Interviewer: The target is a bacterial PTS EIIA type-2 domain-containing protein: MDVKQLLPPDRVACNVGARSRKHLFEILSELLGNSDSAGMPPNEIFSGLAGRERLGSTGLNNGIAIPHGRASGLKQPCAAFAKLIEPIDYDAPDGKPVDLALAVLFPDGDESIGILALVAEVLSDPQLQSQLRECNNSSSLHEMLIVTASAWQERQP

The starting design is a 67-residue minibinder: SVREHAHALSRFQEEVGDPTEEQVRRFVRDALARAEREGLRLEAVRRAFALVLSFGGFSRFKHLVYQ

The predicted pose of the binder on its target:
């Protein structure tokens, strides 16, 4: 799995001003849809993310959410990351608001379990969580995410 | 590994088709016990399970991974 293709630097945003979960999904959809490597309309991406969220919150505790869904026009999995200026209400199981969001979209019929496992490992790393929250620019966010994801891939048995 | 546990849950969902809450609860409990013996970070396994349940259409069982 090439994590740099999954999450290129133009899909990582810092200092994101989201007012709500819906507004966050709009921002993430623009990051995914306006990236040259994804090539999909943002409104179709939004429908995939919002549709999945209606089945239950994609919050994963400790201020972290992994919005996800499917998009039929998508040729390969793609991701976007946003660090919010202010946490937003997200109906996460622990009741805490979310300030870190990593969106992942999959083609229809593609369930790369390895990507799900990698994302879960990366965002469960407490050192990374602290570093991301102290970070103030998108280039550094991207580098930390890529370095951490690459290290976890190398540690897989 | 976390990846192997994620694949195991995915296969369980496929093989059972429409698992009950008790079936998922038992699977998760047993898998987390094995993951702990393997020295894996349980938070990562729990989050991986939440994602796999979500993608398998079983997000209603997400709360079982946080018990």
């Amino acid at each position: 799995m090439d994590v740099k293709q999954l999450l290129p630097p133009d899909r990582v945003a810092c200092n994101v001003g989201a007012r709500s979960r819906k507004h966050l999904f709009e921002i993430l959809s623009e990051l995914l849809g306006n990236s040259d490597s994804a090539g999909m309309p943002p409104n179709e991406i939004f429908s995939g993310l919002a549709g999945r969220e209606r089945l239950g919150s994609t919050g994963l505790n400790n201020g972290i959410a992994i919005p996800h869904g499917r998009a039929s026009g998508l040729k390969q999995p793609c991701a976007a990351f946003a660090k919010l200026i202010e946490p937003i209400d997200y109906d996460a199981p622990d009741g805490k608001p979310v300030d870190l969001a990593l969106a992942v979209l999959f083609p229809d019929g593609d369930e790369s379990i390895g990507i799900l496992a990698l994302v879960a490992e990366v965002l469960s790393d407490p050192q990374l969580q602290s570093q991301l929250r102290e970070c103030n620019n998108s280039s550094s966010l991207h580098e930390m995410l890529i370095v951490t994801a690459s290290a976890w891939q190398e540690r897989q048995p | 590994s976390v990846r192997e546990h994620a694949h195991a849950l995915s296969r369980f969902q496929e093989e059972v088709g429409d698992p009950t809450e008790e079936q998922v609860r038992r699977f998760v409990r047993d898998a987390l016990a094995r993951a702990e013996r393997e020295g894996l970070r349980l938070e990562a396994v729990r989050r991986a399970f939440a994602l796999v349940l979500s993608f398998g259409g079983f997000s209603r069982f997400k709360h079982l991974v946080y018990q």

How does it sit?

Designer: The structures and outcomes here all come from a model, so they are plausible predictions that no measurement has checked. The binder's third helix runs across the target, with Arg47, Leu51 and Phe55 covering a stretch from target Ser124 past Leu116 to His68. Its first helix rests against target Ile113, Ala117 and Glu121, and its fourth reaches target loops at Ser57, Gly59 and Pro93.

Interviewer: What does R3H do in the first helix?

Designer: It is predicted to bind much worse. Binder Arg3 only grazes target Gly114, Ala117 and Gln156, yet with histidine the model finds no reliable placement. Such light contacts don't explain the loss.

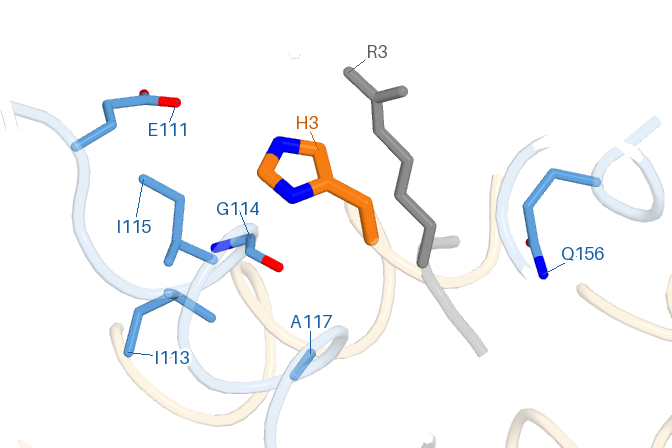
R3H near target Gly114, Ala117 and Gln156, with the old side chain gray, the new one orange and target residues blue. Here and below, any dashes link polar atoms that lie close in one sampled model; the text follows the consensus of the predictions, so the two can differ.

Interviewer: And H7Y, a turn further along?

Designer: Predicted binding is weaker. Binder His7 lies against target Ile113, while the tyrosine design has no dependable pose. The longer, hydroxyl-tipped ring may fit poorly there.

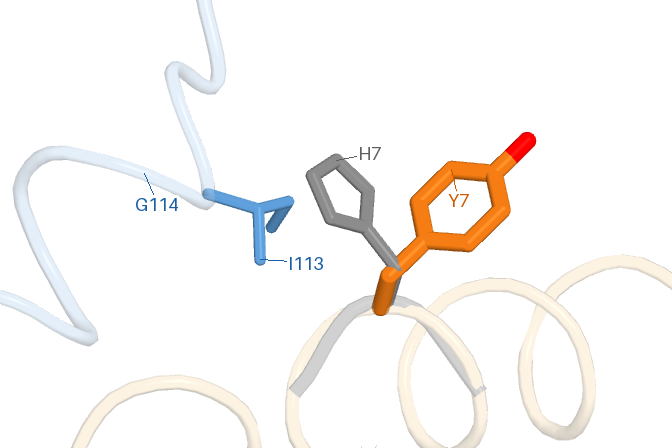
H7Y, overlaid on the earlier pose, beside target Ile113 and Gly114.

Interviewer: What about F55Y in the third helix?

Designer: That is predicted to bind better, and it becomes the best design so far. Tyrosine keeps phenylalanine's contacts with target His68, Arg70, Phe106 and Leu116, and adds hydrogen bonds to Arg70 and Ser112. Binder Ser54 gains a backbone hydrogen bond to target Arg52, while binder Arg47 loses its bond to the backbone of target Leu60. The hydroxyl probably helps by pairing with the polar rim of this greasy patch.

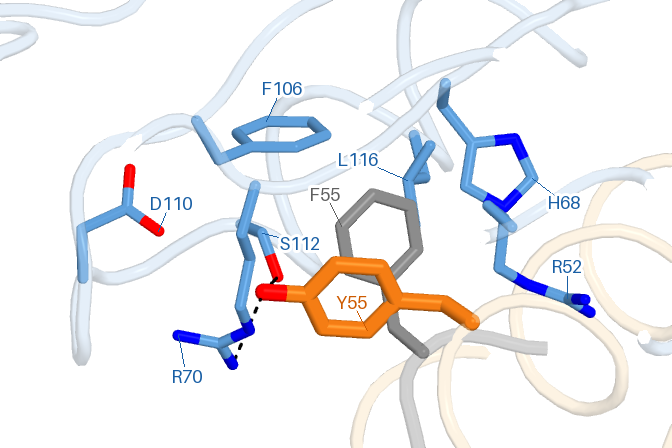
F55Y among target His68, Arg70, Phe106, Ser112 and Leu116.

Interviewer: With Tyr55 in place, how does V2H fare?

Designer: It is expected to be a far weaker binder. Binder Val2 sits against target Glu121, and histidine leaves the complex without a convincing arrangement. Perhaps the spot suits a compact nonpolar group.

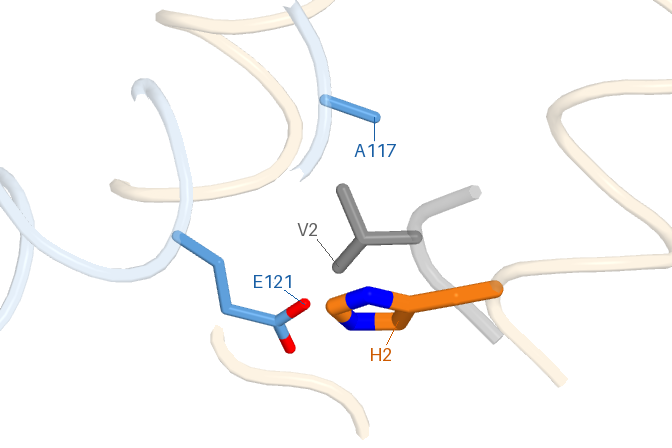
V2H, overlaid on the earlier pose, near target Ala117 and Glu121.

Interviewer: What happens with L53A?

Designer: The mutation is predicted to diminish binding sharply. Binder Leu53 has no lasting contact with the target, yet the alanine design cannot be placed reliably. Leucine may support the binder's own fold.

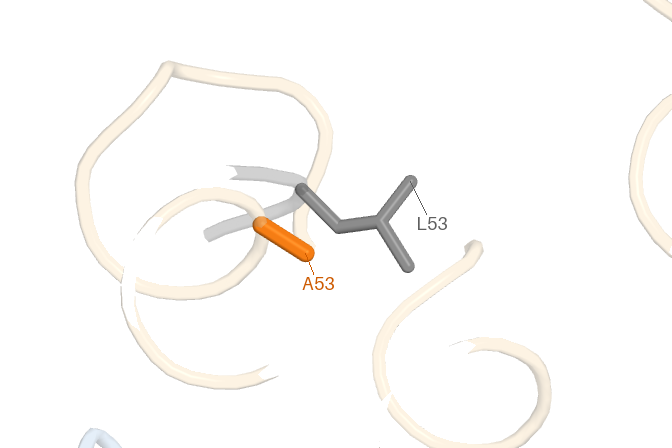
L53A, overlaid on the earlier pose, with no target residue near enough to draw.

Interviewer: And A48Y, also in the third helix?

Designer: It is much less likely to bind, by the model. Binder Ala48 just brushes target Ala117 and Ala120, and tyrosine yields no trustworthy pose. There is probably too little room between the helices for a ring.

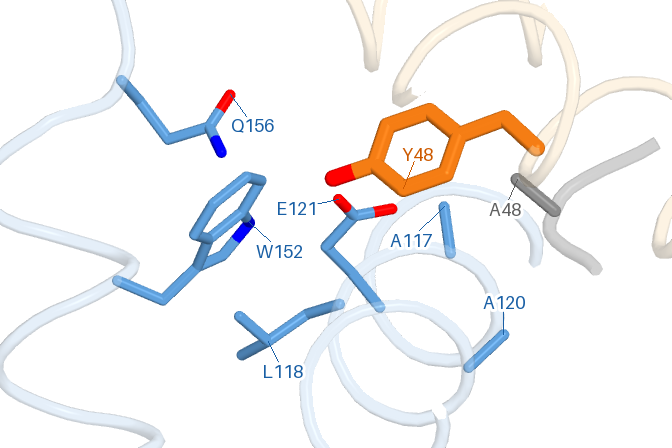
A48Y facing target Ala117, Ala120 and Glu121.

Interviewer: What does the charge reversal E43R do?

Designer: Predicted binding is far weaker. Binder Glu43 lightly touches target Asn61, Asn62 and Ser124, and with arginine no clear pose emerges. Those contacts leave the cause open, though a positive charge near binder Arg47 could be unfavorable.

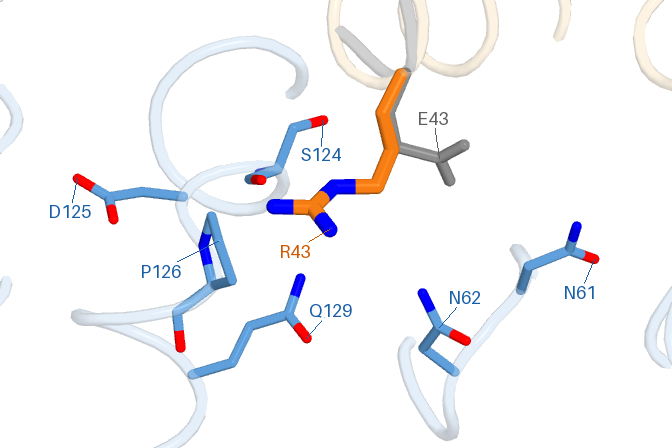
E43R, overlaid on the earlier pose, near target Asn61, Asn62 and Ser124.

Interviewer: Back at binder position 55, what about Y55T?

Designer: That design is predicted to bind much worse. Tyrosine's packing and its hydrogen bonds to target Arg70 and Ser112 give way to an uncertain pose. Threonine is likely too small and polar to cover target Phe106 and Leu116.

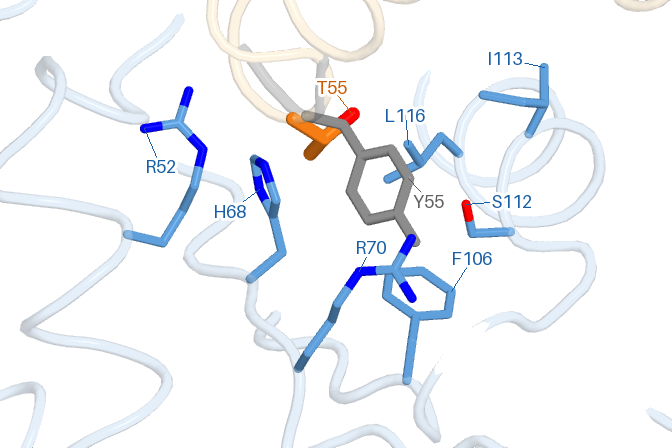
Y55T, overlaid on the earlier pose, among target His68, Arg70, Phe106 and Leu116.

Interviewer: And Y55I?

Designer: It is expected to be a stronger binder, so Ile55 replaces tyrosine in the best design so far. Isoleucine nestles against target His68, Phe106 and Leu116 without tyrosine's hydrogen bonds. Binder Val2 regains target Ala117 and binder Arg47 bonds to the target's Leu60 backbone again, while binder Ser54 loses its backbone bond to target Arg52. Since isoleucine branches like threonine but is larger and nonpolar, I infer that a snug hydrophobic fit outweighs bonding to the rim.

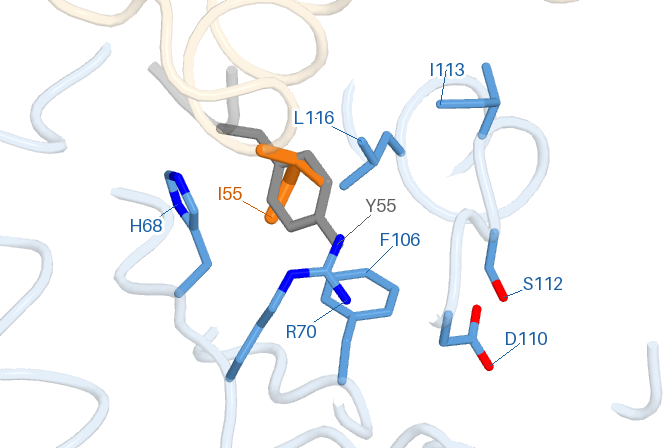
Y55I beside target His68, Phe106 and Leu116.

Interviewer: What comes of S10W in the first helix?

Designer: Predicted binding is much weaker. Binder Ser10 rests on target Ile113. Tryptophan touches Ile113 and Leu116 and hydrogen-bonds to target Ser112, but the binder now sits differently. The bulky ring seems to gain its contacts at the expense of the original fit.

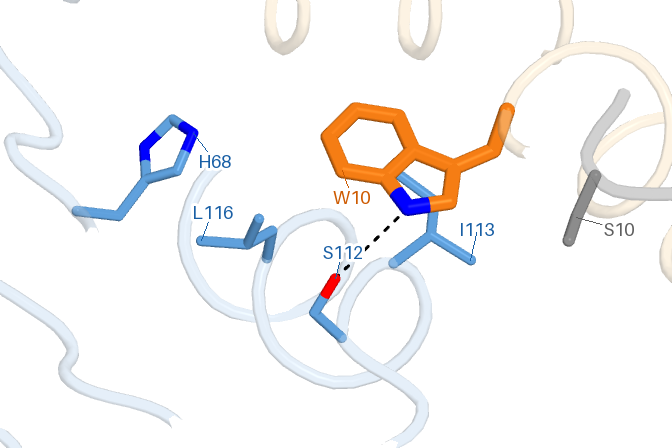
S10W near target Ser112, Ile113 and Leu116.

Interviewer: How about A50L?

Designer: The model makes it far less likely to bind. Binder Ala50 only skims target Leu60, and the leucine design has no settled pose. Although the neighbor is hydrophobic, the gap may be too narrow for leucine.

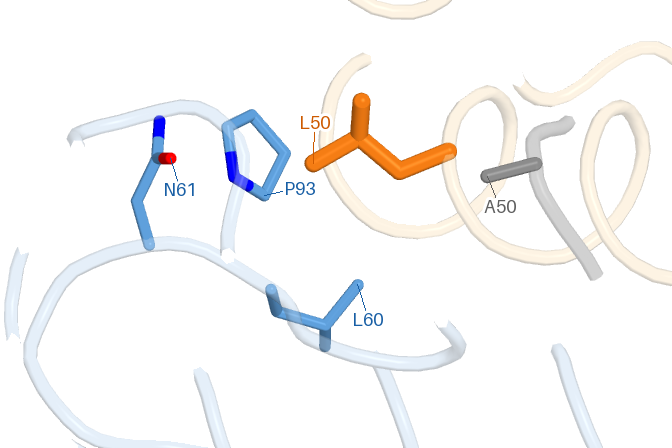
A50L near target Leu60, Asn61 and Pro93.

Interviewer: And A44E?

Designer: It is predicted to diminish binding greatly. Binder Ala44 sits against target Glu121, so glutamate would bring like charges together in a tight spot. That may be why no reliable complex emerges.

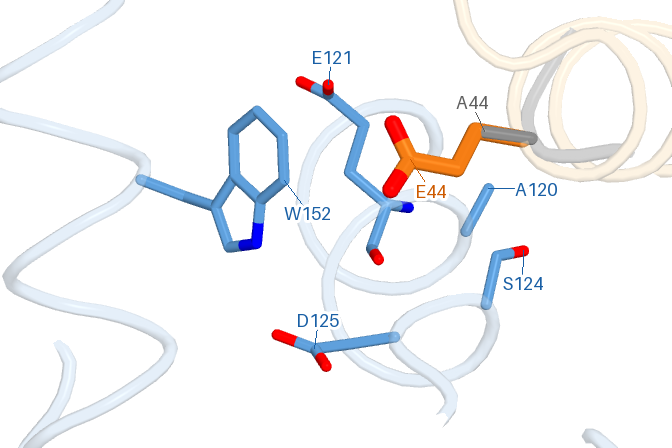
A44E, overlaid on the earlier pose, near target Glu121, Ser124 and Asp125.

Interviewer: What does R47W do?

Designer: It is predicted to boost binding greatly, and Trp47 joins Ile55 in the best design so far. Arginine hydrogen-bonds to target Ser124 and the backbones of Leu60, Asn61 and Leu123, and touches Leu60 and Ala120. Tryptophan gives up those bonds and fits against Leu60, Asn61, Ile64, Ala120, Leu123 and Ser124. This pocket is largely nonpolar, so a broad ring probably fills it better and avoids burying a charge. Binder Arg41 also goes from simply touching target Ser124 to hydrogen-bonding with it and with the backbones of Glu121 and Ser124.

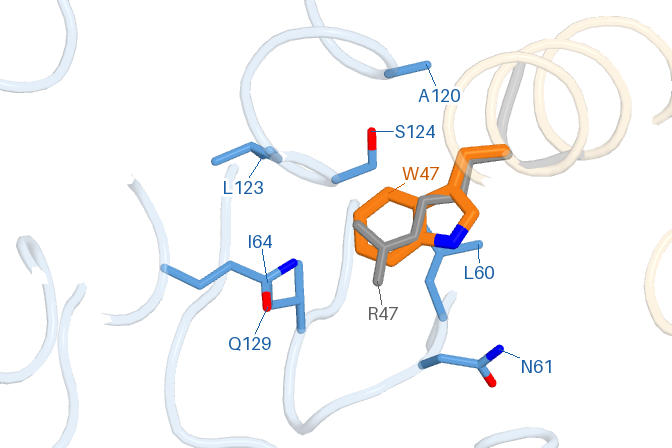
R47W among target Leu60, Asn61, Ile64, Ala120, Leu123 and Ser124.

Interviewer: On that design, what about E43W?

Designer: It is expected to be a weaker binder. Binder Glu43 now hydrogen-bonds to target Asn61, whereas tryptophan merely leans on it, and binder Ser54 stops packing against target His68. This polar edge appears to suit glutamate better than either tryptophan or arginine.

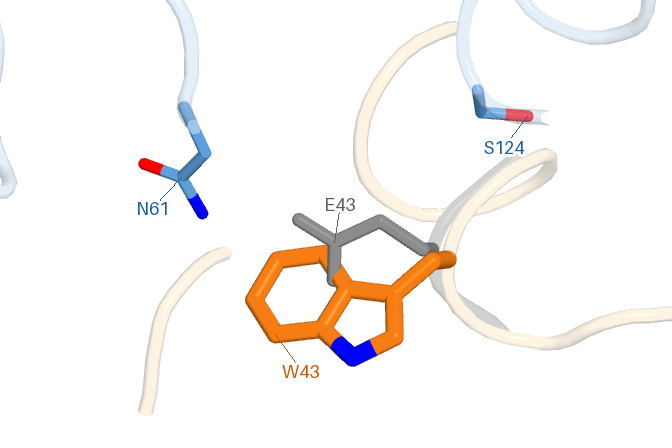
E43W beside target Asn61 and Ser124.

Interviewer: And L51V, in the middle of the third helix?

Designer: That is predicted to bind worse. Binder Leu51 reaches target Ile66 and Leu116, but valine keeps only Leu116. Binder Ala48 gains contact with target Ala117, while the binder's Trp47, Ser54 and Ile55 lose their packing against target Ala120, His68 and Phe106, respectively. The shorter side chain seems to loosen the fit along the helix.

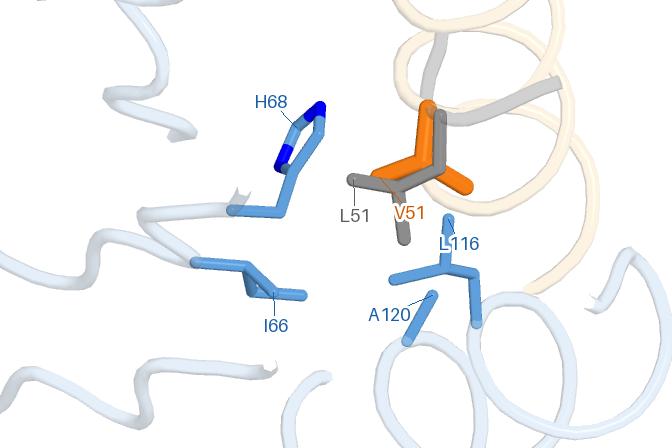
L51V near target Ile66, His68 and Leu116.

Interviewer: What happens with A48K?

Designer: Predicted binding is far weaker. Alanine's faint contact with target Ala117 and Ala120 gives way to an unresolved pose, even with target Glu121 nearby as a possible partner for lysine. As with tyrosine, crowding is the likely reason.

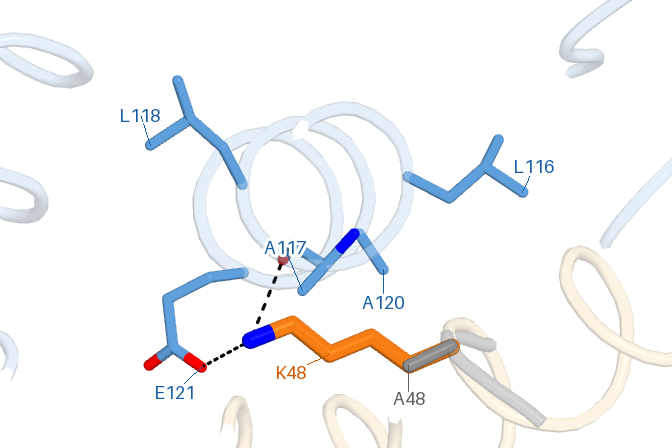
A48K facing target Ala117, Ala120 and Glu121.

Interviewer: How does R41V fare, in the loop before that helix?

Designer: It is less likely to bind, by the model. Binder Arg41 hydrogen-bonds to target Ser124 and the Glu121 and Ser124 backbones, and lies against Asp125. Valine keeps no consistent contact, presumably because it lacks arginine's reach and hydrogen-bond donors.

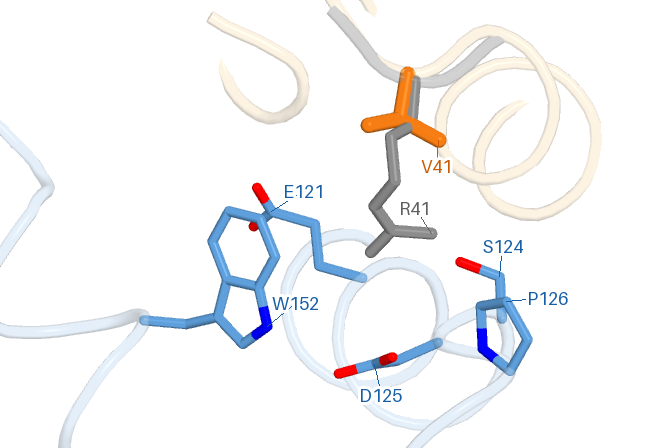
R41V near target Glu121, Ser124 and Asp125.

Interviewer: And H7F?

Designer: Predicted binding is about the same, so His7 stays. Phenylalanine keeps the contact with target Ile113 and adds Gly114, to no clear benefit. Tyrosine's trouble here may lie in its hydroxyl, though that mutation was made on an earlier design.

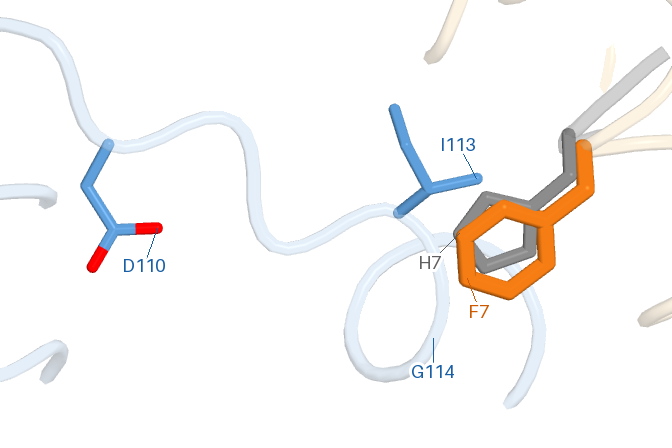
H7F beside target Ile113 and Gly114.

Interviewer: Which design is the best overall?

Designer: The one carrying F55I and R47W, which is predicted to bind much better than the start: SVREHAHALSRFQEEVGDPTEEQVRRFVRDALARAEREGLRLEAVRWAFALVLSIGGFSRFKHLVYQ

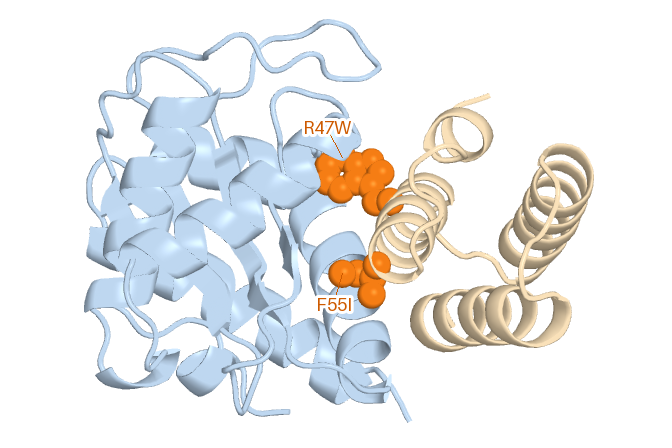
The final complex, with the target pale blue, the binder pale orange and the side chains that differ from the start as orange spheres.

Interviewer: So what does this target want from a binder?

Designer: The predictions favor a hydrophobic stripe along the binder's third helix. That means tryptophan at 47 for the pocket lined by target Leu60, Ile64, Ala120 and Leu123, leucine at 51 to reach target Ile66 and Leu116, and isoleucine at 55 against target His68, Phe106 and Leu116. At the edge they favor polar partners: binder Arg41 for target Glu121 and Ser124, and binder Glu43 for target Asn61. Binder Ser54 and Lys62 also supply hydrogen bonds, though no mutation tests them.

They favor keeping binder positions 2, 10, 44, 48 and 50 small and retaining Arg3 and Leu53, while position 7 accepts histidine or phenylalanine. They count against bulk where the helices meet closely, a negative charge facing target Glu121, and shrinking the hydrophobic side chains at 51 and 55 to valine and threonine, respectively.